# Minibinder interface with OsmC

Target, the osmotically inducible protein OsmC from Bacillales: MADIKINVNAIWDGGVTGNGTLKAEYLDTKIAIPTSLGGSGNGANPKEVLVASVTTCYAATLTFVLESRKLPVAEFTVNSEASISDNEFKIIHYPHIVLSAGATEEQIQSAQRATEAADKGCDVGNILKKADVKIEVQGKVSVK

Starting design, a 69-residue minibinder: SSFPIRVIRNMIQNLGEDDYPDAVDAFEAARELAETASPEDRREYLDLMKQLEPAIPRLGAIRRRKANQ

Predicted structure:
């Protein structure tokens, strides 16, 4: 039984200093071992791909939350930063929601709460939290 | 399960008492989505609404008292 099937293909040319391509139905990117680990550095490393995955999930969840609350969103962006050490893997999402002119204070507060609610609703984020990855949100809401 | 069902289910697992506005919003989202959902998804939305109800009445009472001050 398989409700969702995802296929990812990696092709690698060369050794540790070589390069690869990572492909799926809607993903096509270069992959490499970072220079800090003795690689070429000419492509995404595994942790970058992991952070990209949770950022995608967070943005998709935030889109749903904002839409379901019928908020007057003109645009939004998400930047995510990861801090990785021997002791801790931490990701911070920096969503910025721009509401249309005339947004009420209640709508501003609802958008602010949506940035936190999106993290609580994020499947990929919840998987990472089970693996002891720390995830925080520092949301910003502005009005045109 | 559809994407909205997954989001709401995850929220329920992670919302606390201080998150009552988000619980109200999730309940309303589930109610609206249930109106046009398949019979299978409708049952899931109704179950999610049932899980959210205990938090909403208590938090709604607090909101009403605050508004009357």
């Amino acid at each position: 039984m398989a409700d969702i099937k995802i296929n990812v293909n990696a092709i690698w040319d060369g050794g540790v200093t070589g390069n690869g391509t990572l492909k799926a139905e809607y993903l096509d990117t270069k992959i490499a071992i970072p220079t800090s680990l003795g690689g070429s550095g000419n492509g995404a490393n595994p942790k970058e791909v992991l952070v990209a995955s949770v950022t995608t999930c967070y943005a998709a969840t935030l889109t749903f939350v904002l839409e379901s609350r019928k908020l007057p969103v003109a645009e939004f962006t998400v930047n995510s930063e990861a801090s990785i050490s021997d002791n801790e893997f931490k990701i911070i999402h920096y969503p910025h929601i721009v509401l249309s002119a005339g947004a009420t204070e209640e709508q501003i507060q609802s958008a602010q709460r949506a940035t936190e609610a999106a993290d609580k609703g994020c499947d990929v984020g919840n998987i990472l939290k089970k693996a002891d990855v720390k995830i925080e949100v520092q949301g910003k809401v502005s009005v045109k | 399960s559809s994407f909205p069902i997954r989001v709401i289910r995850n929220m329920i697992q992670n919302l606390g008492e201080d998150d009552y506005p988000d619980a109200v919003d999730a309940f309303e989202a589930a109610r609206e989505l249930a109106e046009t959902a398949s019979p299978e998804d409708r049952r899931e939305y109704l179950d999610l609404m049932k899980q959210l109800e205990p938090a909403i009445p208590r938090l709604g009472a607090i909101r009403r008292r605050k508004a009357n001050q």

## The site

The site on OsmC is mostly helical. Target Ala60, Thr61 and Phe64 form a largely nonpolar patch, covered at the start by binder Phe3, Pro4, Val7 and Ile8 from helix 1 and Leu33 from helix 2. Helix 1 also runs along target Ala117, Lys120, Gly121 and Asp123. On helix 2, binder Asp22, Asp25 and Glu32 face a basic patch made of target Arg69, Lys70 and Arg113.

All structures and effects described here are computed predictions, plausible but unverified by experiment. Each variant is built on, and compared with, the best design so far, called the reference. Mutations are always in the binder.

## The basic patch and Phe64

The predicted binding verdict for Pro4Arg, Asp25Glu and Glu32Lys together: worsened. In the reference, binder Pro4 rests on target Phe64, Asp25 forms salt bridges with target Arg69 and Arg113, and Glu32 pairs with target Lys70. The variant cannot be placed reliably, so its contacts are unknown. Turning an acid into a base opposite Lys70 plausibly causes repulsion, although the other mutations may contribute. The starting design remains the reference.

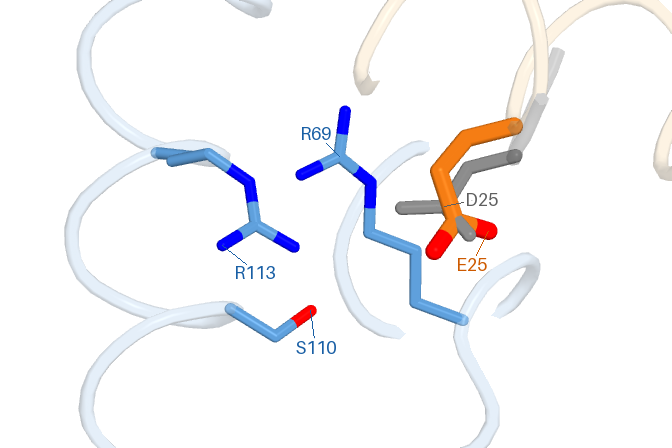
Binder Asp25Glu, with the old side chain in gray, the new one in orange, and target Arg69, Ser110 and Arg113 in blue. Throughout, dashed lines are the polar contacts of just the one model drawn; the discussion ignores those that don't recur across predictions.

The modelled grip of the Ile8Tyr and Asp25Gln variant loosens, and it is set aside. Binder Tyr8 lies against target Phe64 as isoleucine does, but binder Leu33 loses touch with that ring. Gln25 trades the salt bridges to both target arginines for hydrogen bonds with Arg69 and Ser110. A neutral amide is probably a poorer partner for this positive surface, and the bulkier tyrosine may also disturb the packing.

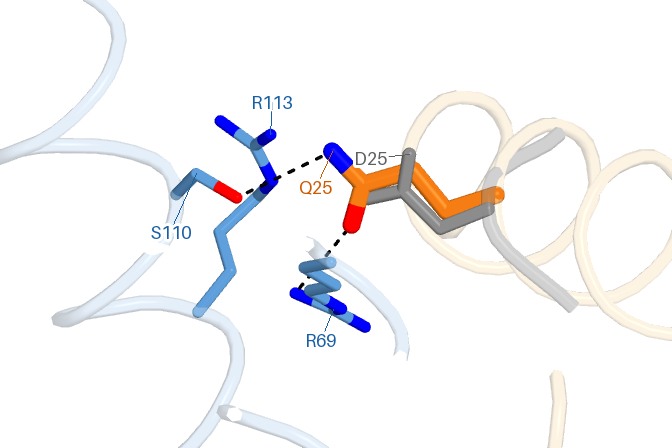
Binder Asp25Gln beside target Arg69, Ser110 and Arg113.

Arg6Met, Asp22Ser and Ala29Val enter as a large predicted regression from the reference. Binder Arg6 ordinarily pairs with target Asp123, and Asp22 with target Arg69 and Arg113, while Ala29 only grazes target Ser68. No dependable pose emerges for the variant. Removing charged partners from two helices at once is a reasonable explanation, and none of the mutations is kept.

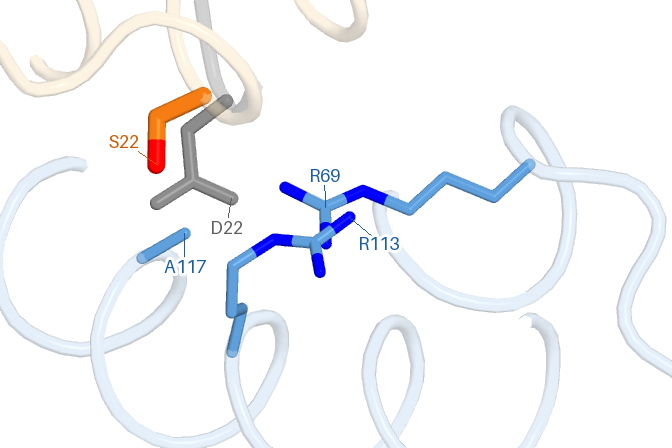
Binder Asp22Ser, overlaid on the reference pose, with target Arg69, Arg113 and Ala117.

Once Pro4Lys, Val7Ile and Pro21Leu are introduced, binding is expected to increase relative to the reference. Each position keeps its target partners: Lys4 contacts Phe64, Ile7 contacts Thr61 and Phe64, and Leu21 contacts Arg113. Binder Phe3, meanwhile, comes away from Thr61 and Phe64. The extra carbon of isoleucine may fill the nonpolar patch better, and replacing prolines may steady the helices, but these effects cannot be separated. This variant becomes the reference.

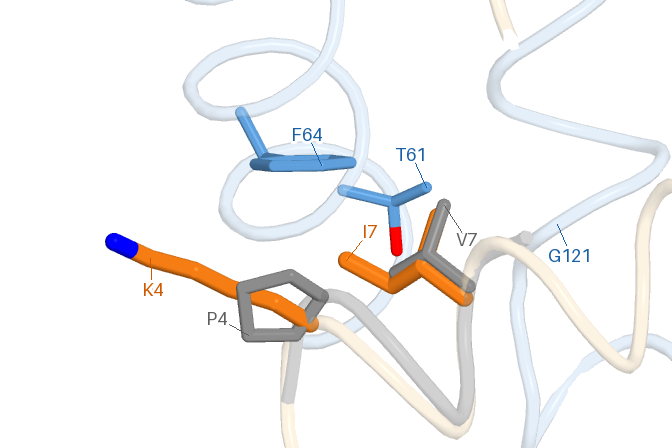
Binder Val7Ile and Pro4Lys with target Thr61, Phe64 and Gly121.

## The face of helix 1

Arg6Tyr with Asn14Asp likely gives a poorer binder than the reference. Position 6 gives up its salt bridge to target Asp123, and the tyrosine leans on target Met1 instead. Asn14 in the reference hydrogen-bonds to target Asn126 and the backbone of Lys120, whereas Asp14 scarcely reaches Lys120. Binder Asn10 also loses its bond to the backbone of target Gly121. Aspartate lacks the hydrogen-bond donor of asparagine, which this stretch may need. Both mutations are dropped.

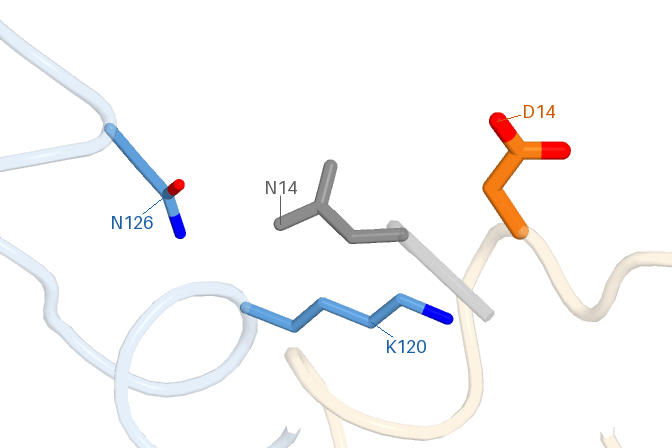
Binder Asn14Asp with target Lys120 and Asn126.

In terms of predicted binding, Ile7Asn, Ile8Phe and Leu21Glu make the binder inferior to the reference, which stays. Asn7 keeps contact with target Thr61 and Phe64 and adds a hydrogen bond to Thr61. Phe8 still meets Phe64, and Glu21 lies against target Arg113 without forming a salt bridge. Elsewhere, binder Phe3 and Asn10 gain contacts, while Met11 loses target Ala117 and Asn14 loses target Asn126. Burying an amide in the nonpolar patch may cost more than its hydrogen bond returns.

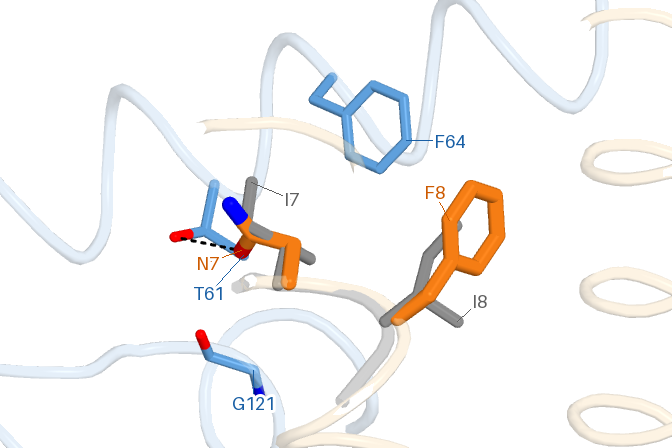
Binder Ile7Asn and Ile8Phe with target Thr61, Phe64 and Gly121.

For Lys4Trp, Ile7Met and Asn14Asp, the computed binding verdict is much worsened, and the reference stands. The mutations replace two residues that sit on target Phe64 and the amide that bonds to target Lys120 and Asn126. The variant's pose is too uncertain to show new contacts. Asn14Asp is now common to two poorer variants, though crowding by tryptophan could matter as well.

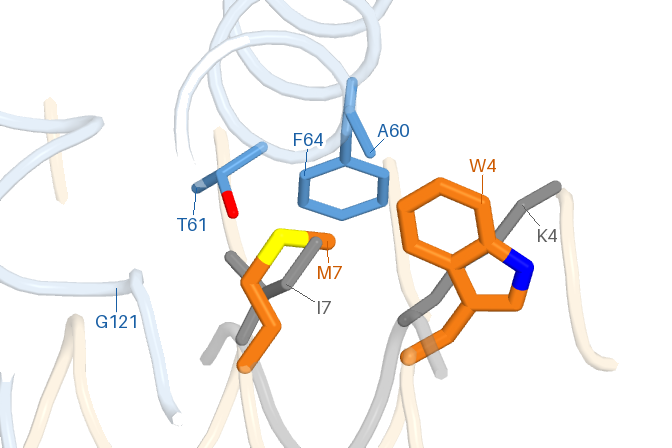
Binder Ile7Met and Lys4Trp with target Ala60, Thr61, Phe64 and Gly121.

The predicted grip of the Leu15Phe and Gly60Ala variant tightens. In the loop after helix 1, Leu15 only brushes target Lys120, while Phe15 settles against it. Binder Met11 gains contact with the same lysine, Asn10 bonds to target Asp123, and Asp22 sits more snugly on target Arg113. The hydrocarbon stem of a lysine offers a good surface for an aromatic ring. Binder position 60 has no stable target contact in either form, but alanine may stiffen helix 3. Both mutations pass into the new reference.

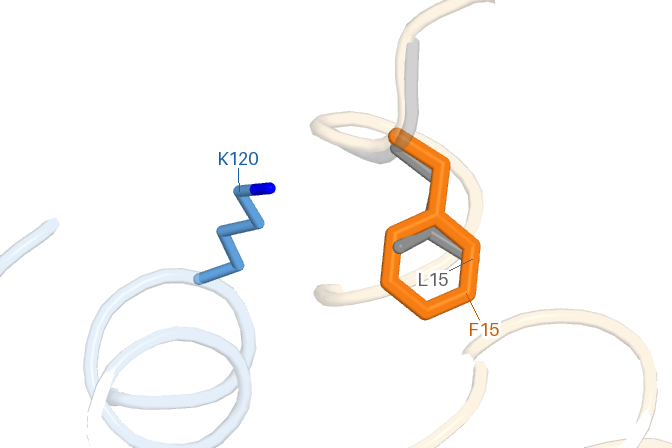
Binder Leu15Phe with target Lys120.

## Around Lys70, Asp123 and Ala60 of the target

Gln13Glu, Glu32Asp and Asp47Glu register essentially no predicted change from the reference. Binder Asp32 keeps the salt bridge to target Lys70 despite its shorter reach, and positions 13 and 47 have no lasting target contact before or after. Binder Met11 slips off target Lys120 at no evident net cost. The reference is retained.

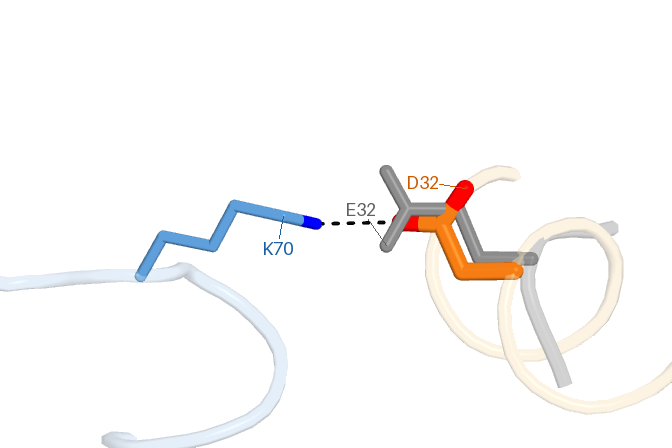
Binder Glu32Asp with target Lys70.

With Arg6Met and Asn10Asp in place, binding is expected to decrease. Met6 hardly reaches target Asp123, the salt-bridge partner of arginine. Asp10 still touches target Gly121 but no longer hydrogen-bonds to its backbone or to Asp123. Binder Asn14 also loses target Asn126, while Ser2 picks up target Met1. The pair removes a positive charge and adds a negative one near a target acid, which is probably unfavorable. Neither is kept.

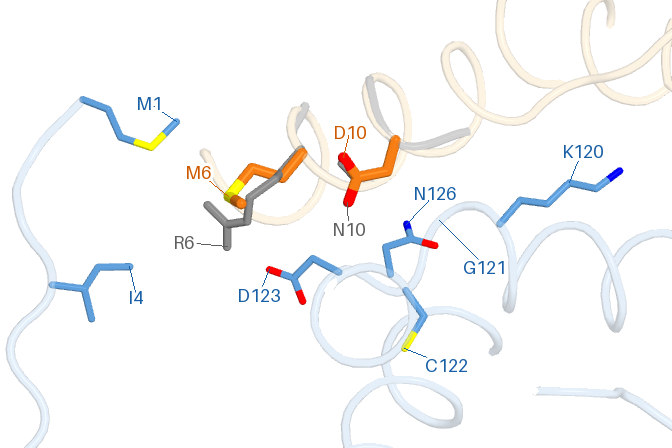
Binder Asn10Asp and Arg6Met with target Met1, Ile4, Lys120, Gly121, Cys122, Asp123 and Asn126.

Gln13Glu, Phe27Tyr and Glu32Asp likely leave the binder on par with the reference. Neither position 13 nor position 27 engages the target steadily in either form, and Asp32 again takes over the pairing with target Lys70. Charge seems to matter more than length there. The mutations are not carried forward.

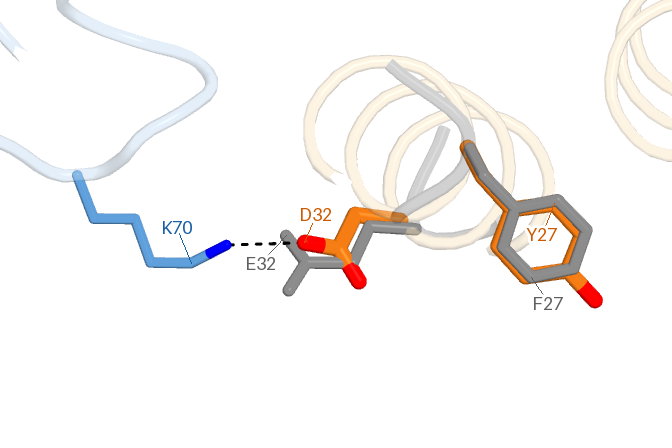
Binder Glu32Asp and Phe27Tyr, shown with target Lys70.

Phe3Tyr and Glu32Gln presumably make the design inferior to the reference in modelled binding. Binder Phe3 rests on target Ala60, whereas Tyr3 only skims target Cys57, Ala60 and Thr61. Gln32 reduces the salt bridge with target Lys70 to a hydrogen bond, and binder Asn10 loses its bond to target Asp123. Either the added hydroxyl or the missing charge could be responsible, and the variant is discarded.

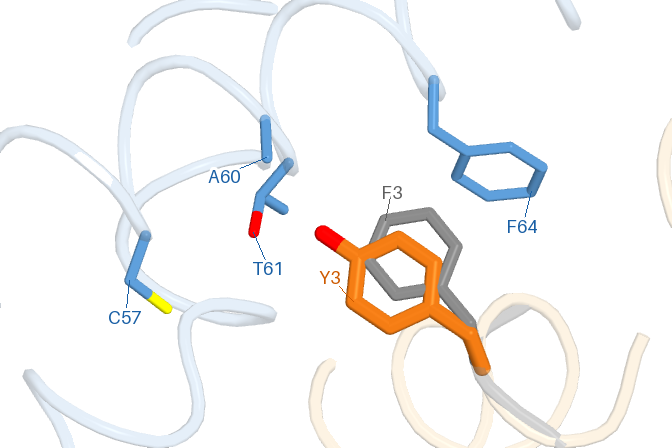
Binder Phe3Tyr with target Cys57, Ala60, Thr61 and Phe64.

The predicted binding verdict for Glu32Asp with Ser38Asp: steady. The salt bridge to target Lys70 survives once more, and binder position 38, in a loop, makes no consistent contact as serine or aspartate. An extra acid without a target partner appears to add little, and the reference is unchanged.

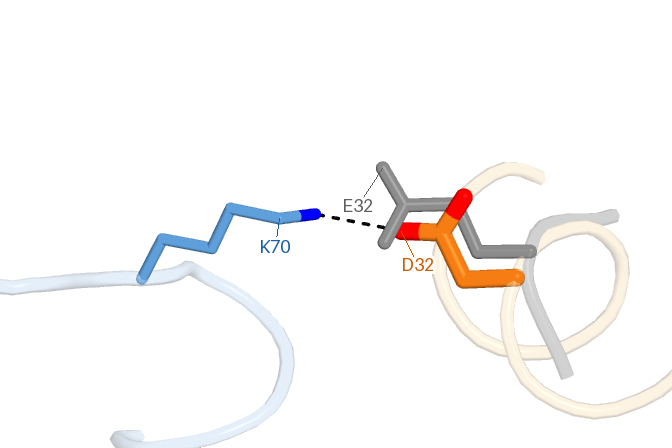
Binder Glu32Asp opposite target Lys70.

## The periphery and the central patches

The computed grip of the Ser2Asn, Ala55Met and Pro57Ala variant tightens. None of these positions holds a steady target contact before or after, and binder Phe15 actually loses its contact with target Lys120, so the contacts do not explain the gain. Removing a proline from helix 3 might improve the fold, but that mutation is not tested alone. All three join the reference.

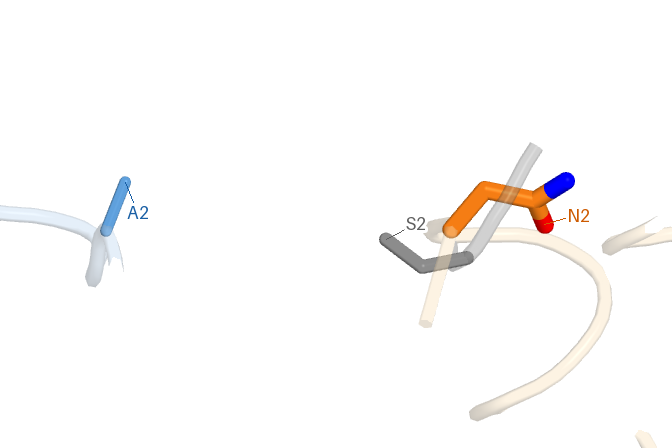
Binder Ser2Asn with target Ala2.

Arg6Ala with Asp25Gln comes in as a predicted regression and is not adopted. Ala6 loses the link to target Asp123. Gln25 hydrogen-bonds to target Arg69, Ser110 and Arg113 in place of the aspartate's salt bridges, and binder Phe15 returns to target Lys120. These neutral contacts apparently do not make up for the charge pairs lost at the two positions.

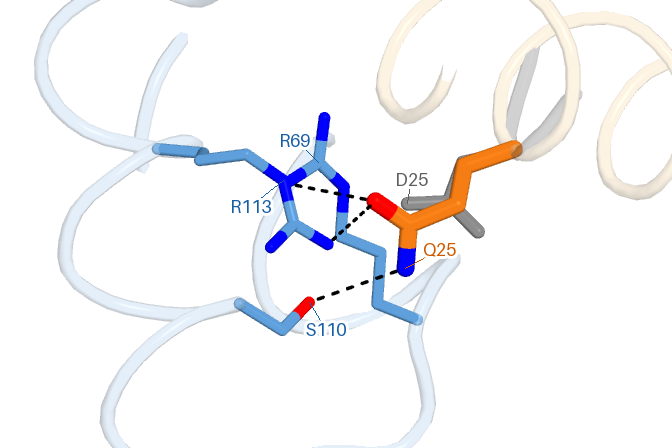
Binder Asp25Gln with target Arg69, Ser110 and Arg113.

Once Ile7Thr, Ile8Tyr and Leu21Tyr are introduced, binding is expected to fall far below that of the reference. Thr7 keeps target Phe64 but loses Thr61. Tyr8 stays on Phe64 and adds a hydrogen bond to target Ser68, and Tyr21 stays on target Arg113. Binder Phe3 and Arg6 gain some packing, yet Leu33 leaves Phe64, as in the earlier Ile8Tyr variant. A smaller, polar residue at 7 beside a bulky one at 8 probably spoils the fit around the ring. The variant is dropped.

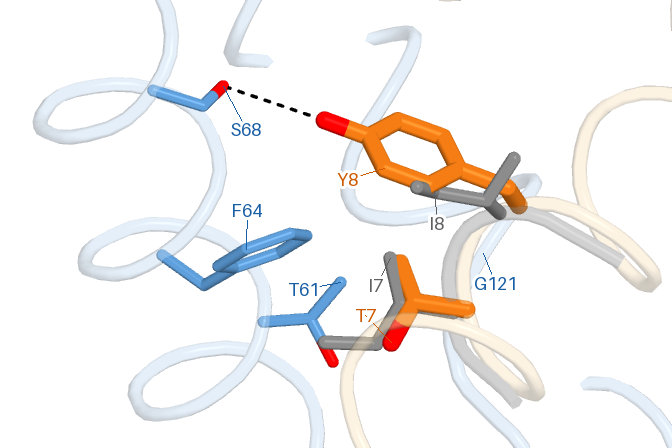
Binder Ile7Thr and Ile8Tyr with target Thr61, Phe64, Ser68 and Gly121.

## The whole interface

The best design carries Ser2Asn, Pro4Lys, Val7Ile, Leu15Phe, Pro21Leu, Ala55Met, Pro57Ala and Gly60Ala. It is predicted to be far better than the starting design, and its interface is modelled with confidence.

Final design: SNFKIRIIRNMIQNFGEDDYLDAVDAFEAARELAETASPEDRREYLDLMKQLEPMIARLAAIRRRKANQ

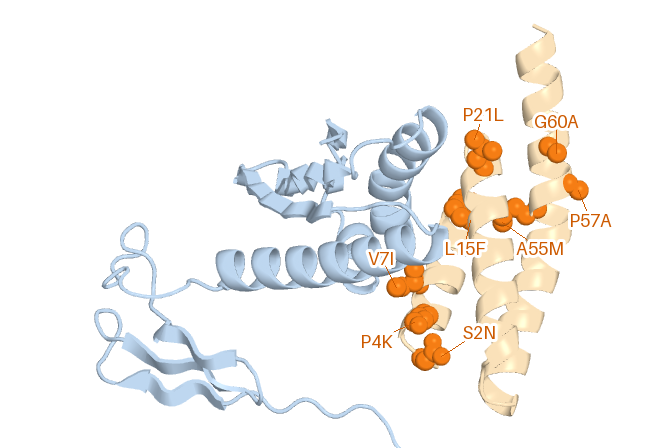
The final complex, with the target in pale blue, the binder in pale orange, and side chains that differ from the start as orange spheres.

The predictions favor a close, mostly aliphatic cover for target Phe64, supplied by binder Ile7, Ile8, Leu33 and Lys4. Further packing comes from Phe3 on target Ala60, Met11 on target Ala117 and Lys120, and Leu21 on target Arg113.

Around that cover, they favor complementary charges: binder Arg6 for target Asp123, Asp19 for Lys120, Asp22 and Asp25 for Arg69 and Arg113, and either acid at position 32 for Lys70. Binder Asn10 and Asn14 provide amides that bond to the target backbone at Gly121 and Lys120 and to Asp123 and Asn126. Every improved variant also replaces a proline or glycine with a residue better suited to a helix.

Because the mutations come in groups, the cautions are inferences. The predictions disfavor removing or reversing the paired charges, aspartate at 10 or 14, polar residues at 7, aromatic rings at 8, and possibly tyrosine at 3. A new hydrogen bond appears to be a poor trade when it costs a salt bridge or the fit around target Phe64.